Nanobody recognition of a Gulosibacter response regulator

The target, a response regulator transcription factor from Gulosibacter: MARIDVVIADQHHLVRAGFSLILQSLDGVNVAEADSVDGAVELVAKHRPRLVLISVKLGERSGFELTRRIRQLGEPQPRILIMVGSRDGDVAELVTRSGADGTVAKYATPEEIVASVRGAVAA

The starting nanobody: DVQLVESGGGVVQPGGSLRLSCVASGYINGFMLMGWYRQAPGKEREKVAHIFSEEFIVYADSAKGRFTISRDESKNTVYLQMNSLRPEDTAAYYCRALDLVTDEPYWGQGTLVTVSS

The two are predicted to dock like this:
Amino acid sequence: MARIDVVIADQHHLVRAGFSLILQSLDGVNVAEADSVDGAVELVAKHRPRLVLISVKLGERSGFELTRRIRQLGEPQPRILIMVGSRDGDVAELVTRSGADGTVAKYATPEEIVASVRGAVAA
Amino acid sequence: DVQLVESGGGVVQPGGSLRLSCVASGYINGFMLMGWYRQAPGKEREKVAHIFSEEFIVYADSAKGRFTISRDESKNTVYLQMNSLRPEDTAAYYCRALDLVTDEPYWGQGTLVTVSS
């Protein structure tokens, strides 16, 4: 089965690998990775994942731009979480303005990452 | 390290206009959320507006329709155009930058706006 449940968009291979390793330990969860806005849009358009995790920075482009482009793809839409280091209130408003559904901490524990994925996939 | 310097404050009559400027210097990257906050005497500091890019702007309800935030990335400058000023807009106005990569916030020292008849 070539189903992709989660797309992780981050330019840093170590961050992607950490999240992927944790998520791939979950039975029945398939993960794909992208290191650019265009690559992520292509994966989402092709696979229509239930969840996308997006870094604020993707090279010189932003995860907020990526969020907007995904929202323009039409239905079905994934849940989108922005990977942040801080839960500052201004970041939360920016995340909402971009069309994302929420945030996940970059330094979240494996349990927190799993909880975020399960919450997004179950919805 | 980022330093923010505000200018453009002053005294103006109700219905008047002012344009605030905030010049950023130091290690500036393209992932700064820039904004304006204000604090009236005896009140808590409140958001007025913030901008990441022309497509990602948020205004407080009190600012909508009267204030316009803008950004000139080539000059590392953020502006707040304030029109139709009211006495309730009297406050110290502070520029804020939040580095979305490092999560480090920076504040300016503020510029005073007084709206009185």

The site combines a hydrophobic helical patch on the target (Phe64, Val91, Leu94) with neighboring loops. Target Asp88, Asp90 and Glu93 form an acidic cluster, while Lys57, Arg68 and Arg97 add positive charge. All three CDRs of the nanobody engage this surface, along with its framework residues Tyr37 and Lys47.

Mutations always refer to the binder, and numbering runs sequentially along each chain, not by an antibody scheme. All structures and binding outcomes here are computational estimates, and none has been measured.

1. The first round tests E55D/L98F/T102V. Glu55 makes a backbone hydrogen bond to target Arg68, Leu98 rests against target Asp88, and Thr102 has no steady contact. Predicted affinity is higher, and the variant becomes the current lead. Asp55 keeps the hydrogen bond, Val102 stays unengaged, and Phe98 also reaches target Val91. The ring may cover that hydrophobic surface better, though its contribution is not isolated.

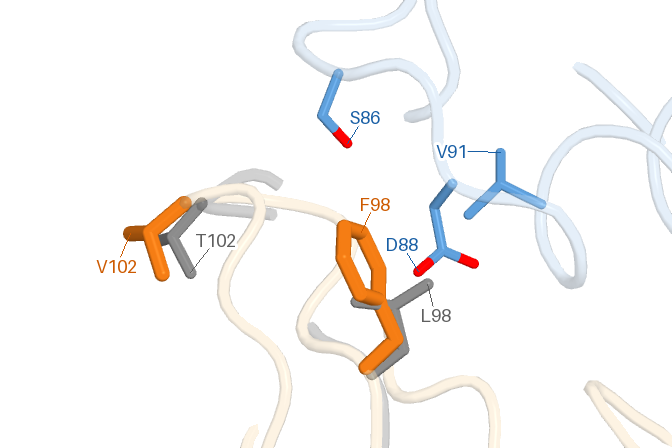
L98F/T102V with target Ser86, Asp88 and Val91, showing old side chains in gray, new ones in orange and target residues in blue. In every panel, a dashed line is a polar contact in that particular model; the text counts only contacts that most of the models share.

2. F31H/L33N/R96V alters three contacts: Phe31 lies along the target loop from Lys57 to Ser62, Leu33 touches target Asp90, Val91 and Leu94, and Arg96 forms salt bridges with target Asp88 and Asp90. The calculation strongly disfavors the variant. No reliable complex emerges, plausibly because nonpolar contact and charge pairing are lost together.

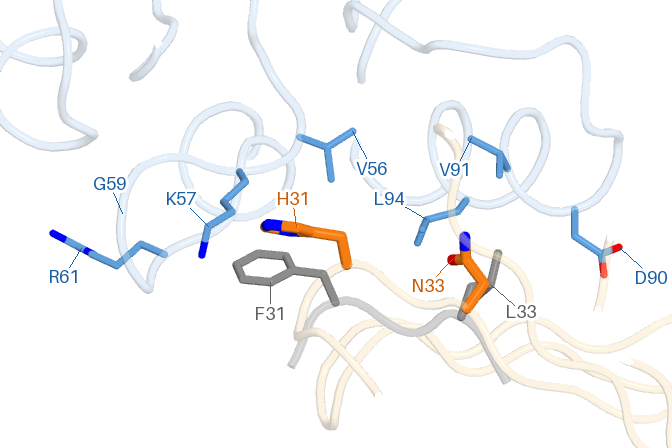
F31H/L33N laid onto the earlier pose, near target Lys57, Arg61, Asp90 and Leu94.

3. L33I/F52G/I57P changes Leu33 again, along with Phe52, which contacts target Ser62, Phe64 and Leu94, and Ile57, whose backbone hydrogen-bonds to target Arg97. This is expected to be a much weaker binder. Its placement is uncertain; glycine removes a ring, and proline may distort CDR2.

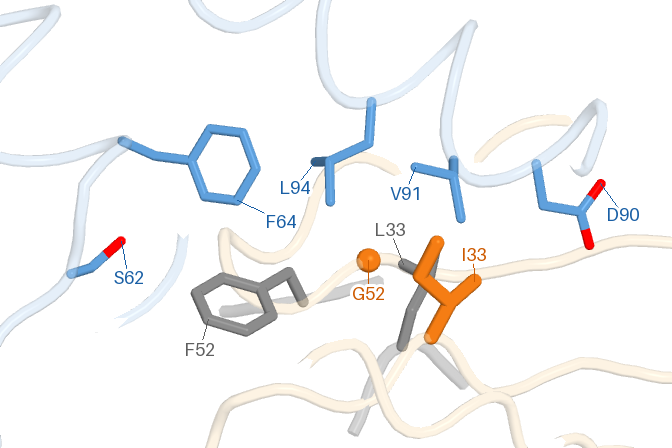
L33I/F52G near target Phe64, Val91 and Leu94.

4. F52G alone removes the ring that meets target Ser62, Phe64 and Leu94. Predicted affinity is far lower. Again no binding mode is well defined, so this mutation could suffice to explain round 3, probably by leaving a gap over the hydrophobic patch.

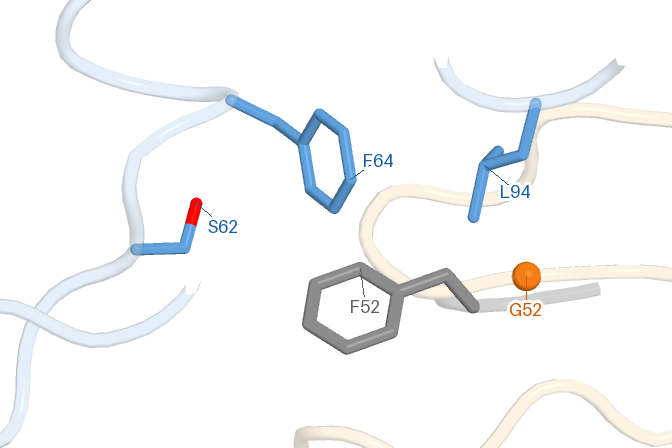
F52G beside target Ser62, Phe64 and Leu94.

5. S53D replaces a CDR2 serine with no lasting target contact. The mutation is predicted to be beneficial and joins the current lead. Asp53 has no steady partner either, so the contacts do not explain the gain.

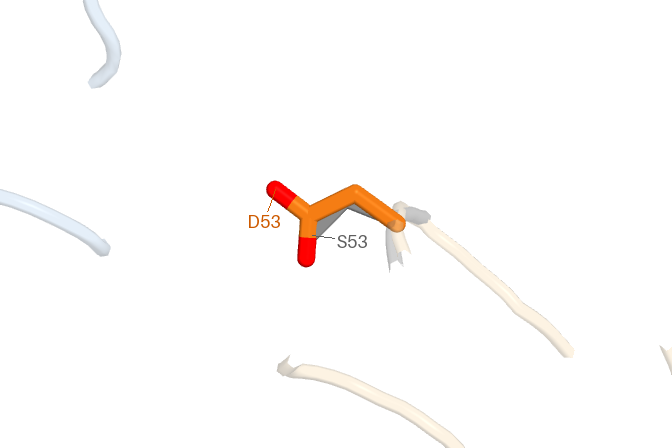
S53D, with no target residue close enough to draw.

6. D55Q/L100V changes Asp55, now salt-bridged to target Arg68, and Leu100, which touches target Val56 and Val91. The pair is strongly disfavored by the calculation. Gln55 hydrogen-bonds to the arginine without pairing its charge, and the shorter Val100 no longer reaches target Val91. Either loss could be responsible.

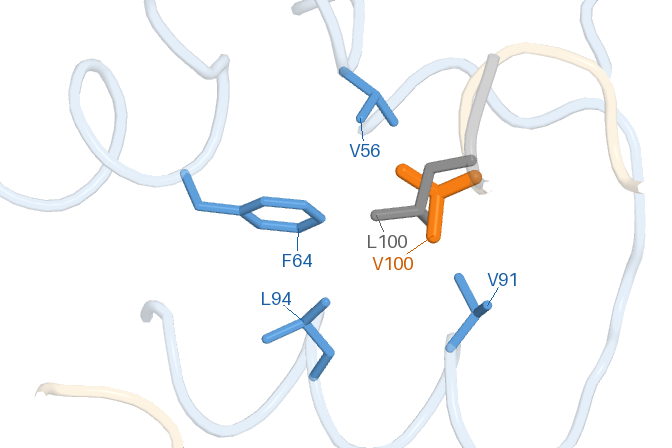
L100V among target Val56, Phe64, Val91 and Leu94.

7. F31M/R96L/D103F replaces Phe31 on the target's Lys57 loop, Arg96 at the acidic cluster, and Asp103, which bonds to the backbone of target Gly85 and pairs with target Lys106. The combination is predicted to be highly deleterious. It cannot be placed reliably, perhaps because hydrophobic side chains replace two charged anchors.

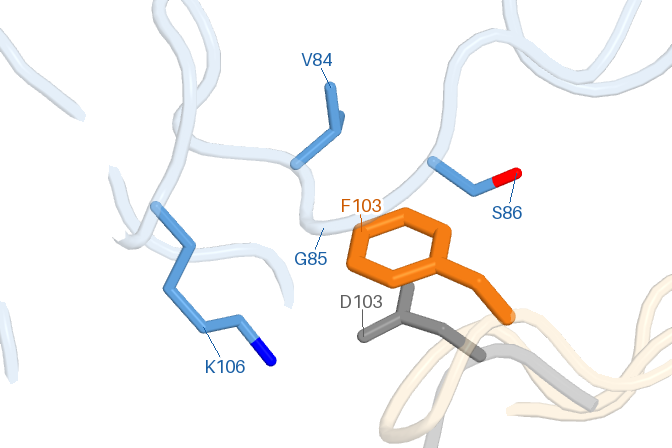
D103F laid onto the earlier pose, near target Gly85, Ser86 and Lys106.

8. F31Y/R96K makes conservative changes to the ring on the target's Lys57 loop and the arginine bridging target Asp88 and Asp90. Predicted affinity is lower. Yet Lys96 keeps both bridges, and Tyr31 adds hydrogen bonds to the backbone of target Gly59 and Arg61. The cost may lie in desolvating the hydroxyl or in losing arginine's broader hydrogen-bonding group.

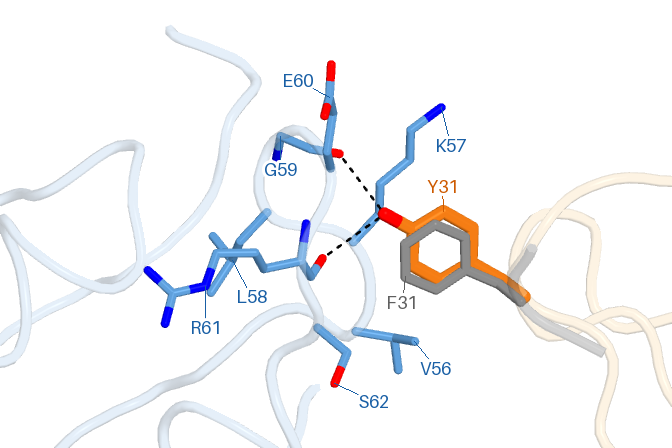
F31Y along the target loop from Val56 to Ser62.

9. In N29S/V101I, Asn29 has no steady partner and Val101 only grazes target Lys57 and Lys106. The variant is expected to be a stronger binder and becomes the current lead. Ser29 remains unengaged, while Ile101 settles against target Lys57, whose long aliphatic stem may suit the larger side chain.

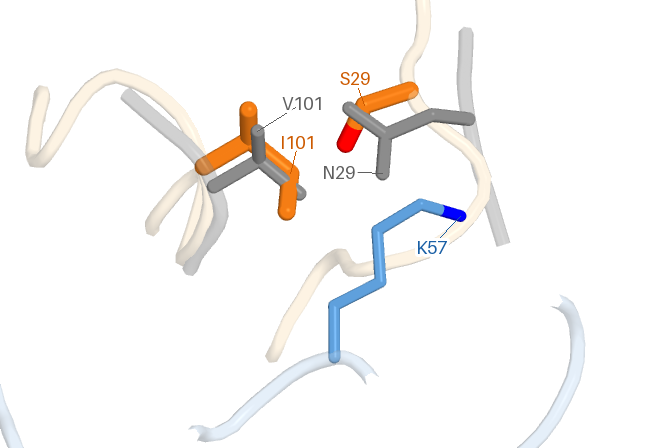
N29S/V101I with target Lys57.

10. F31K/V58E puts charges in place of Phe31, which touches target Val56, Lys57, Arg61 and Ser62, and Val58, which leans on target Arg97. The calculation heavily disfavors it. No dependable pose results; Lys31 may be repelled by the loop's basic residues.

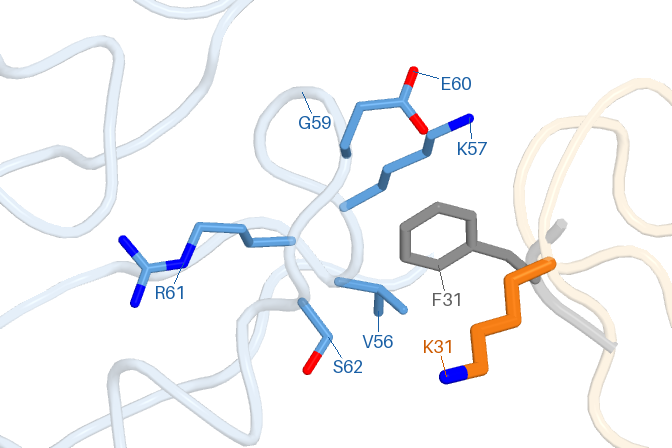
F31K near target Val56, Lys57, Arg61 and Ser62.

11. F31Y/I57V/R96L revisits Phe31 on that loop, Ile57 with its backbone bond to target Arg97, and Arg96 at the acidic cluster. Predicted affinity is much lower. Unlike round 8, which also had Tyr31, this gives no credible complex, hinting that positive charge at binder position 96 matters.

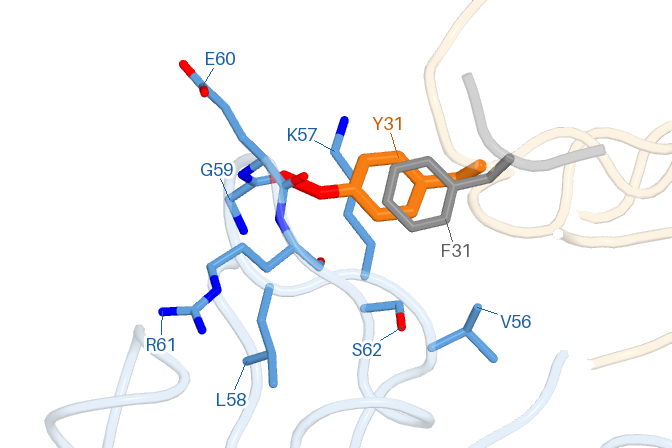
F31Y beside target Lys57, Gly59, Arg61 and Ser62.

12. D55P/V58I changes Asp55, with its salt bridge and backbone bond to target Arg68, and Val58, next to target Arg97. The pair is predicted to be neutral, and the current lead stays. Pro55 merely touches target Arg68, while Ile58 adds contact with target Glu93. Either the polar bonds are dispensable or the new contact offsets their loss.

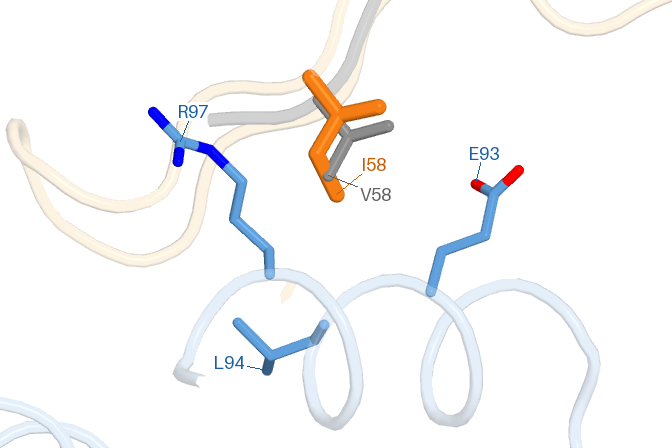
V58I near target Glu93, Leu94 and Arg97.

13. F98L/I101A shrinks two CDR3 side chains, Phe98 against target Asp88 and Val91, and Ile101 against target Lys57. A far weaker binder is expected. Its orientation is unresolved, consistent with a need for bulk at one or both positions.

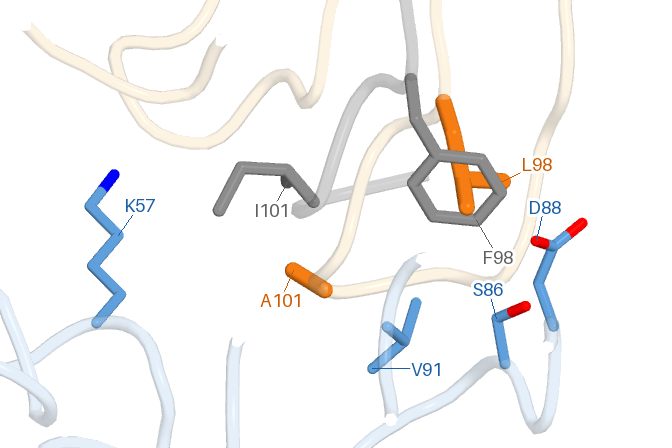
F98L/I101A with target Lys57, Asp88 and Val91.

14. L33M/F98I exchanges Leu33, touching target Asp90, Val91 and Leu94, and Phe98, touching target Asp88 and Val91. The mutations are predicted to be severely deleterious. No trustworthy complex forms in the model although both remain nonpolar, which suggests that shape matters as well as hydrophobicity.

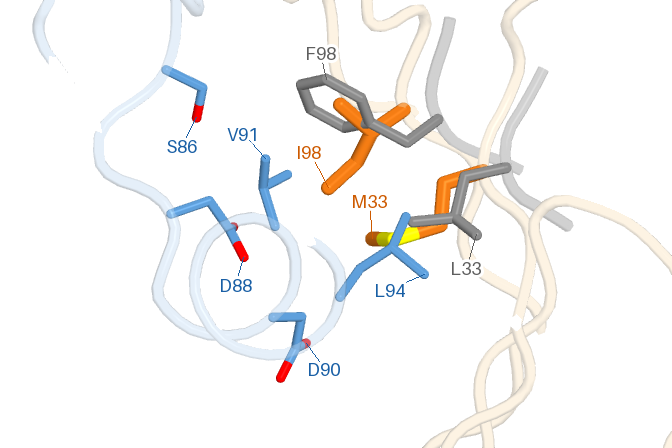
L33M/F98I near target Asp88, Asp90, Val91 and Leu94.

15. F98D/L100I alters two neighbors of target Val91: Phe98, also on target Asp88, and Leu100, also on target Val56. Predicted affinity falls sharply. The new contacts cannot be assigned, but an aspartate beside the acidic cluster would probably be repelled.

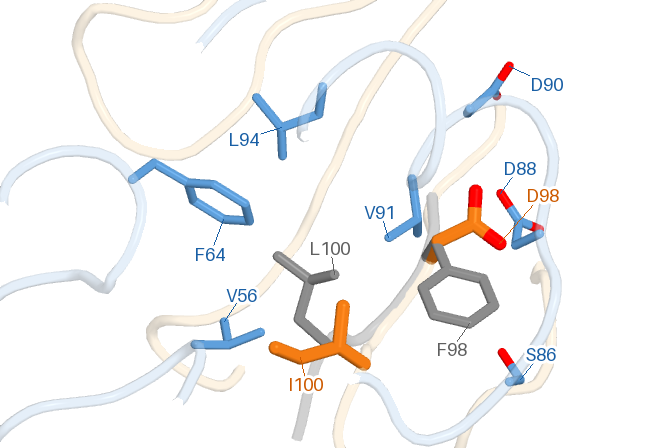
F98D/L100I laid onto the earlier pose, near target Val56, Asp88, Asp90 and Val91.

16. E104D/P105S changes two CDR3 residues without steady target contacts. The calculation favors the variant, which becomes the current lead. Ser105 only brushes target Asp88, but the pose shifts: binder Lys47 and His50 gain contact with target Leu94, while binder Leu33 leaves target Asp90 and Val91. Removing proline may let the loop relax and the nanobody reseat.

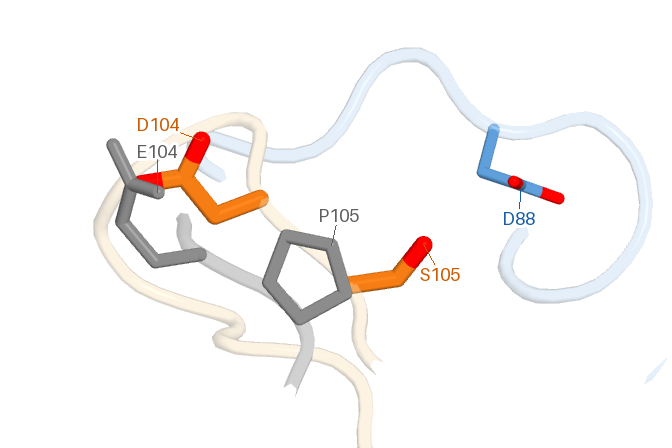
E104D/P105S with target Asp88.

17. F52W enlarges the ring that now lies against target Ser62 and Phe64. Predicted affinity is far lower. Trp52 keeps both partners, but binder Lys47 loses target Leu94 and binder Phe56 loses target Val95. The bulkier indole may hold its neighbors away from the helix.

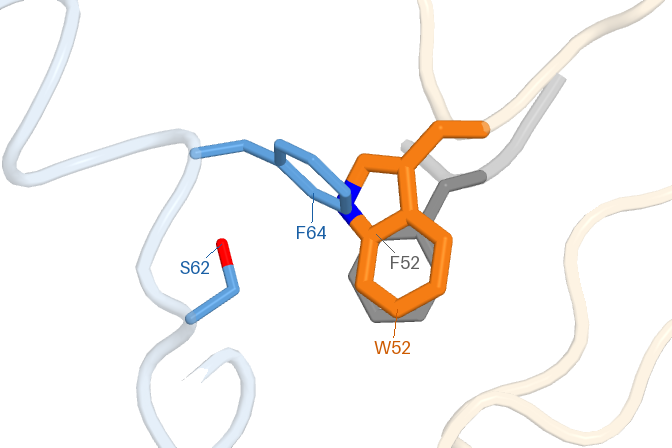
F52W beside target Ser62 and Phe64.

18. D53S/D55E/F98L restores three starting residues. In the current lead, Asp53 grazes target Ser62, Asp55 touches target Phe64 and Glu65 and pairs with target Arg68, and Phe98 covers target Asp88, Asp90 and Val91. The reversion is strongly disfavored by the calculation. Ser53 has no steady contact, Glu55 keeps only the salt bridge, and Leu98 misses target Asp90. The earlier mutations appear to support the fit as a group.

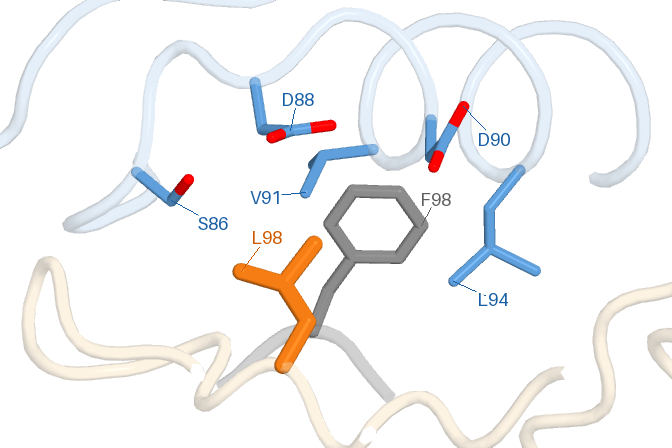
F98L near target Asp88, Asp90 and Val91.

The best design is that of round 16, carrying N29S/S53D/E55D/L98F/V101I/T102V/E104D/P105S. Its interface is modelled with confidence, and its predicted affinity is far higher than that of the starting nanobody.

The final sequence: DVQLVESGGGVVQPGGSLRLSCVASGYISGFMLMGWYRQAPGKEREKVAHIFDEDFIVYADSAKGRFTISRDESKNTVYLQMNSLRPEDTAAYYCRAFDLIVDDSYWGQGTLVTVSS

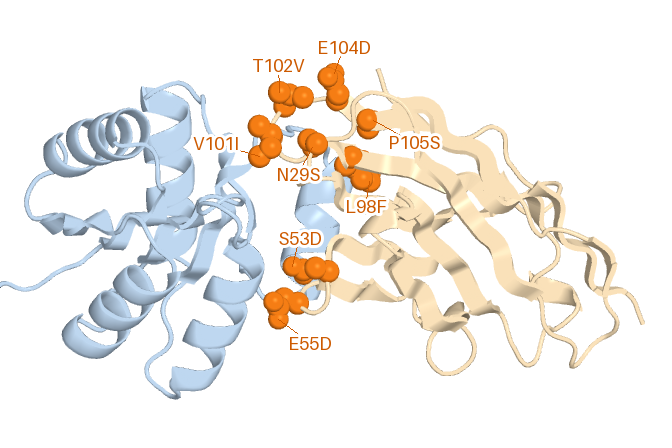
The final complex, with the target in pale blue, the binder in pale orange and side chains that differ from the start as orange spheres.

The predictions favor a binder that covers the target's Phe64, Val91 and Leu94 with closely fitted nonpolar side chains: Leu33, Phe52, Phe56, Val58, Phe98 and Leu100. Binder Phe31 and Ile101 extend this cover onto the target's Lys57 loop. Complementary polar groups surround it, with binder Arg96, Lys47 and Tyr37 facing the acidic cluster, and binder Asp55 and Asp61 pairing with target Arg68 and Arg97, respectively. Binder Asp53 and the Asp104/Ser105 pair are also favored despite little direct contact.

The clearest predicted constraint is at binder position 52, where glycine and tryptophan each fare far worse than phenylalanine. Evidence from combined mutations is less specific, but it argues against removing the positive charge at 96, giving up the ring at 98, or replacing Phe31, Leu33 or Leu100, even with similar residues.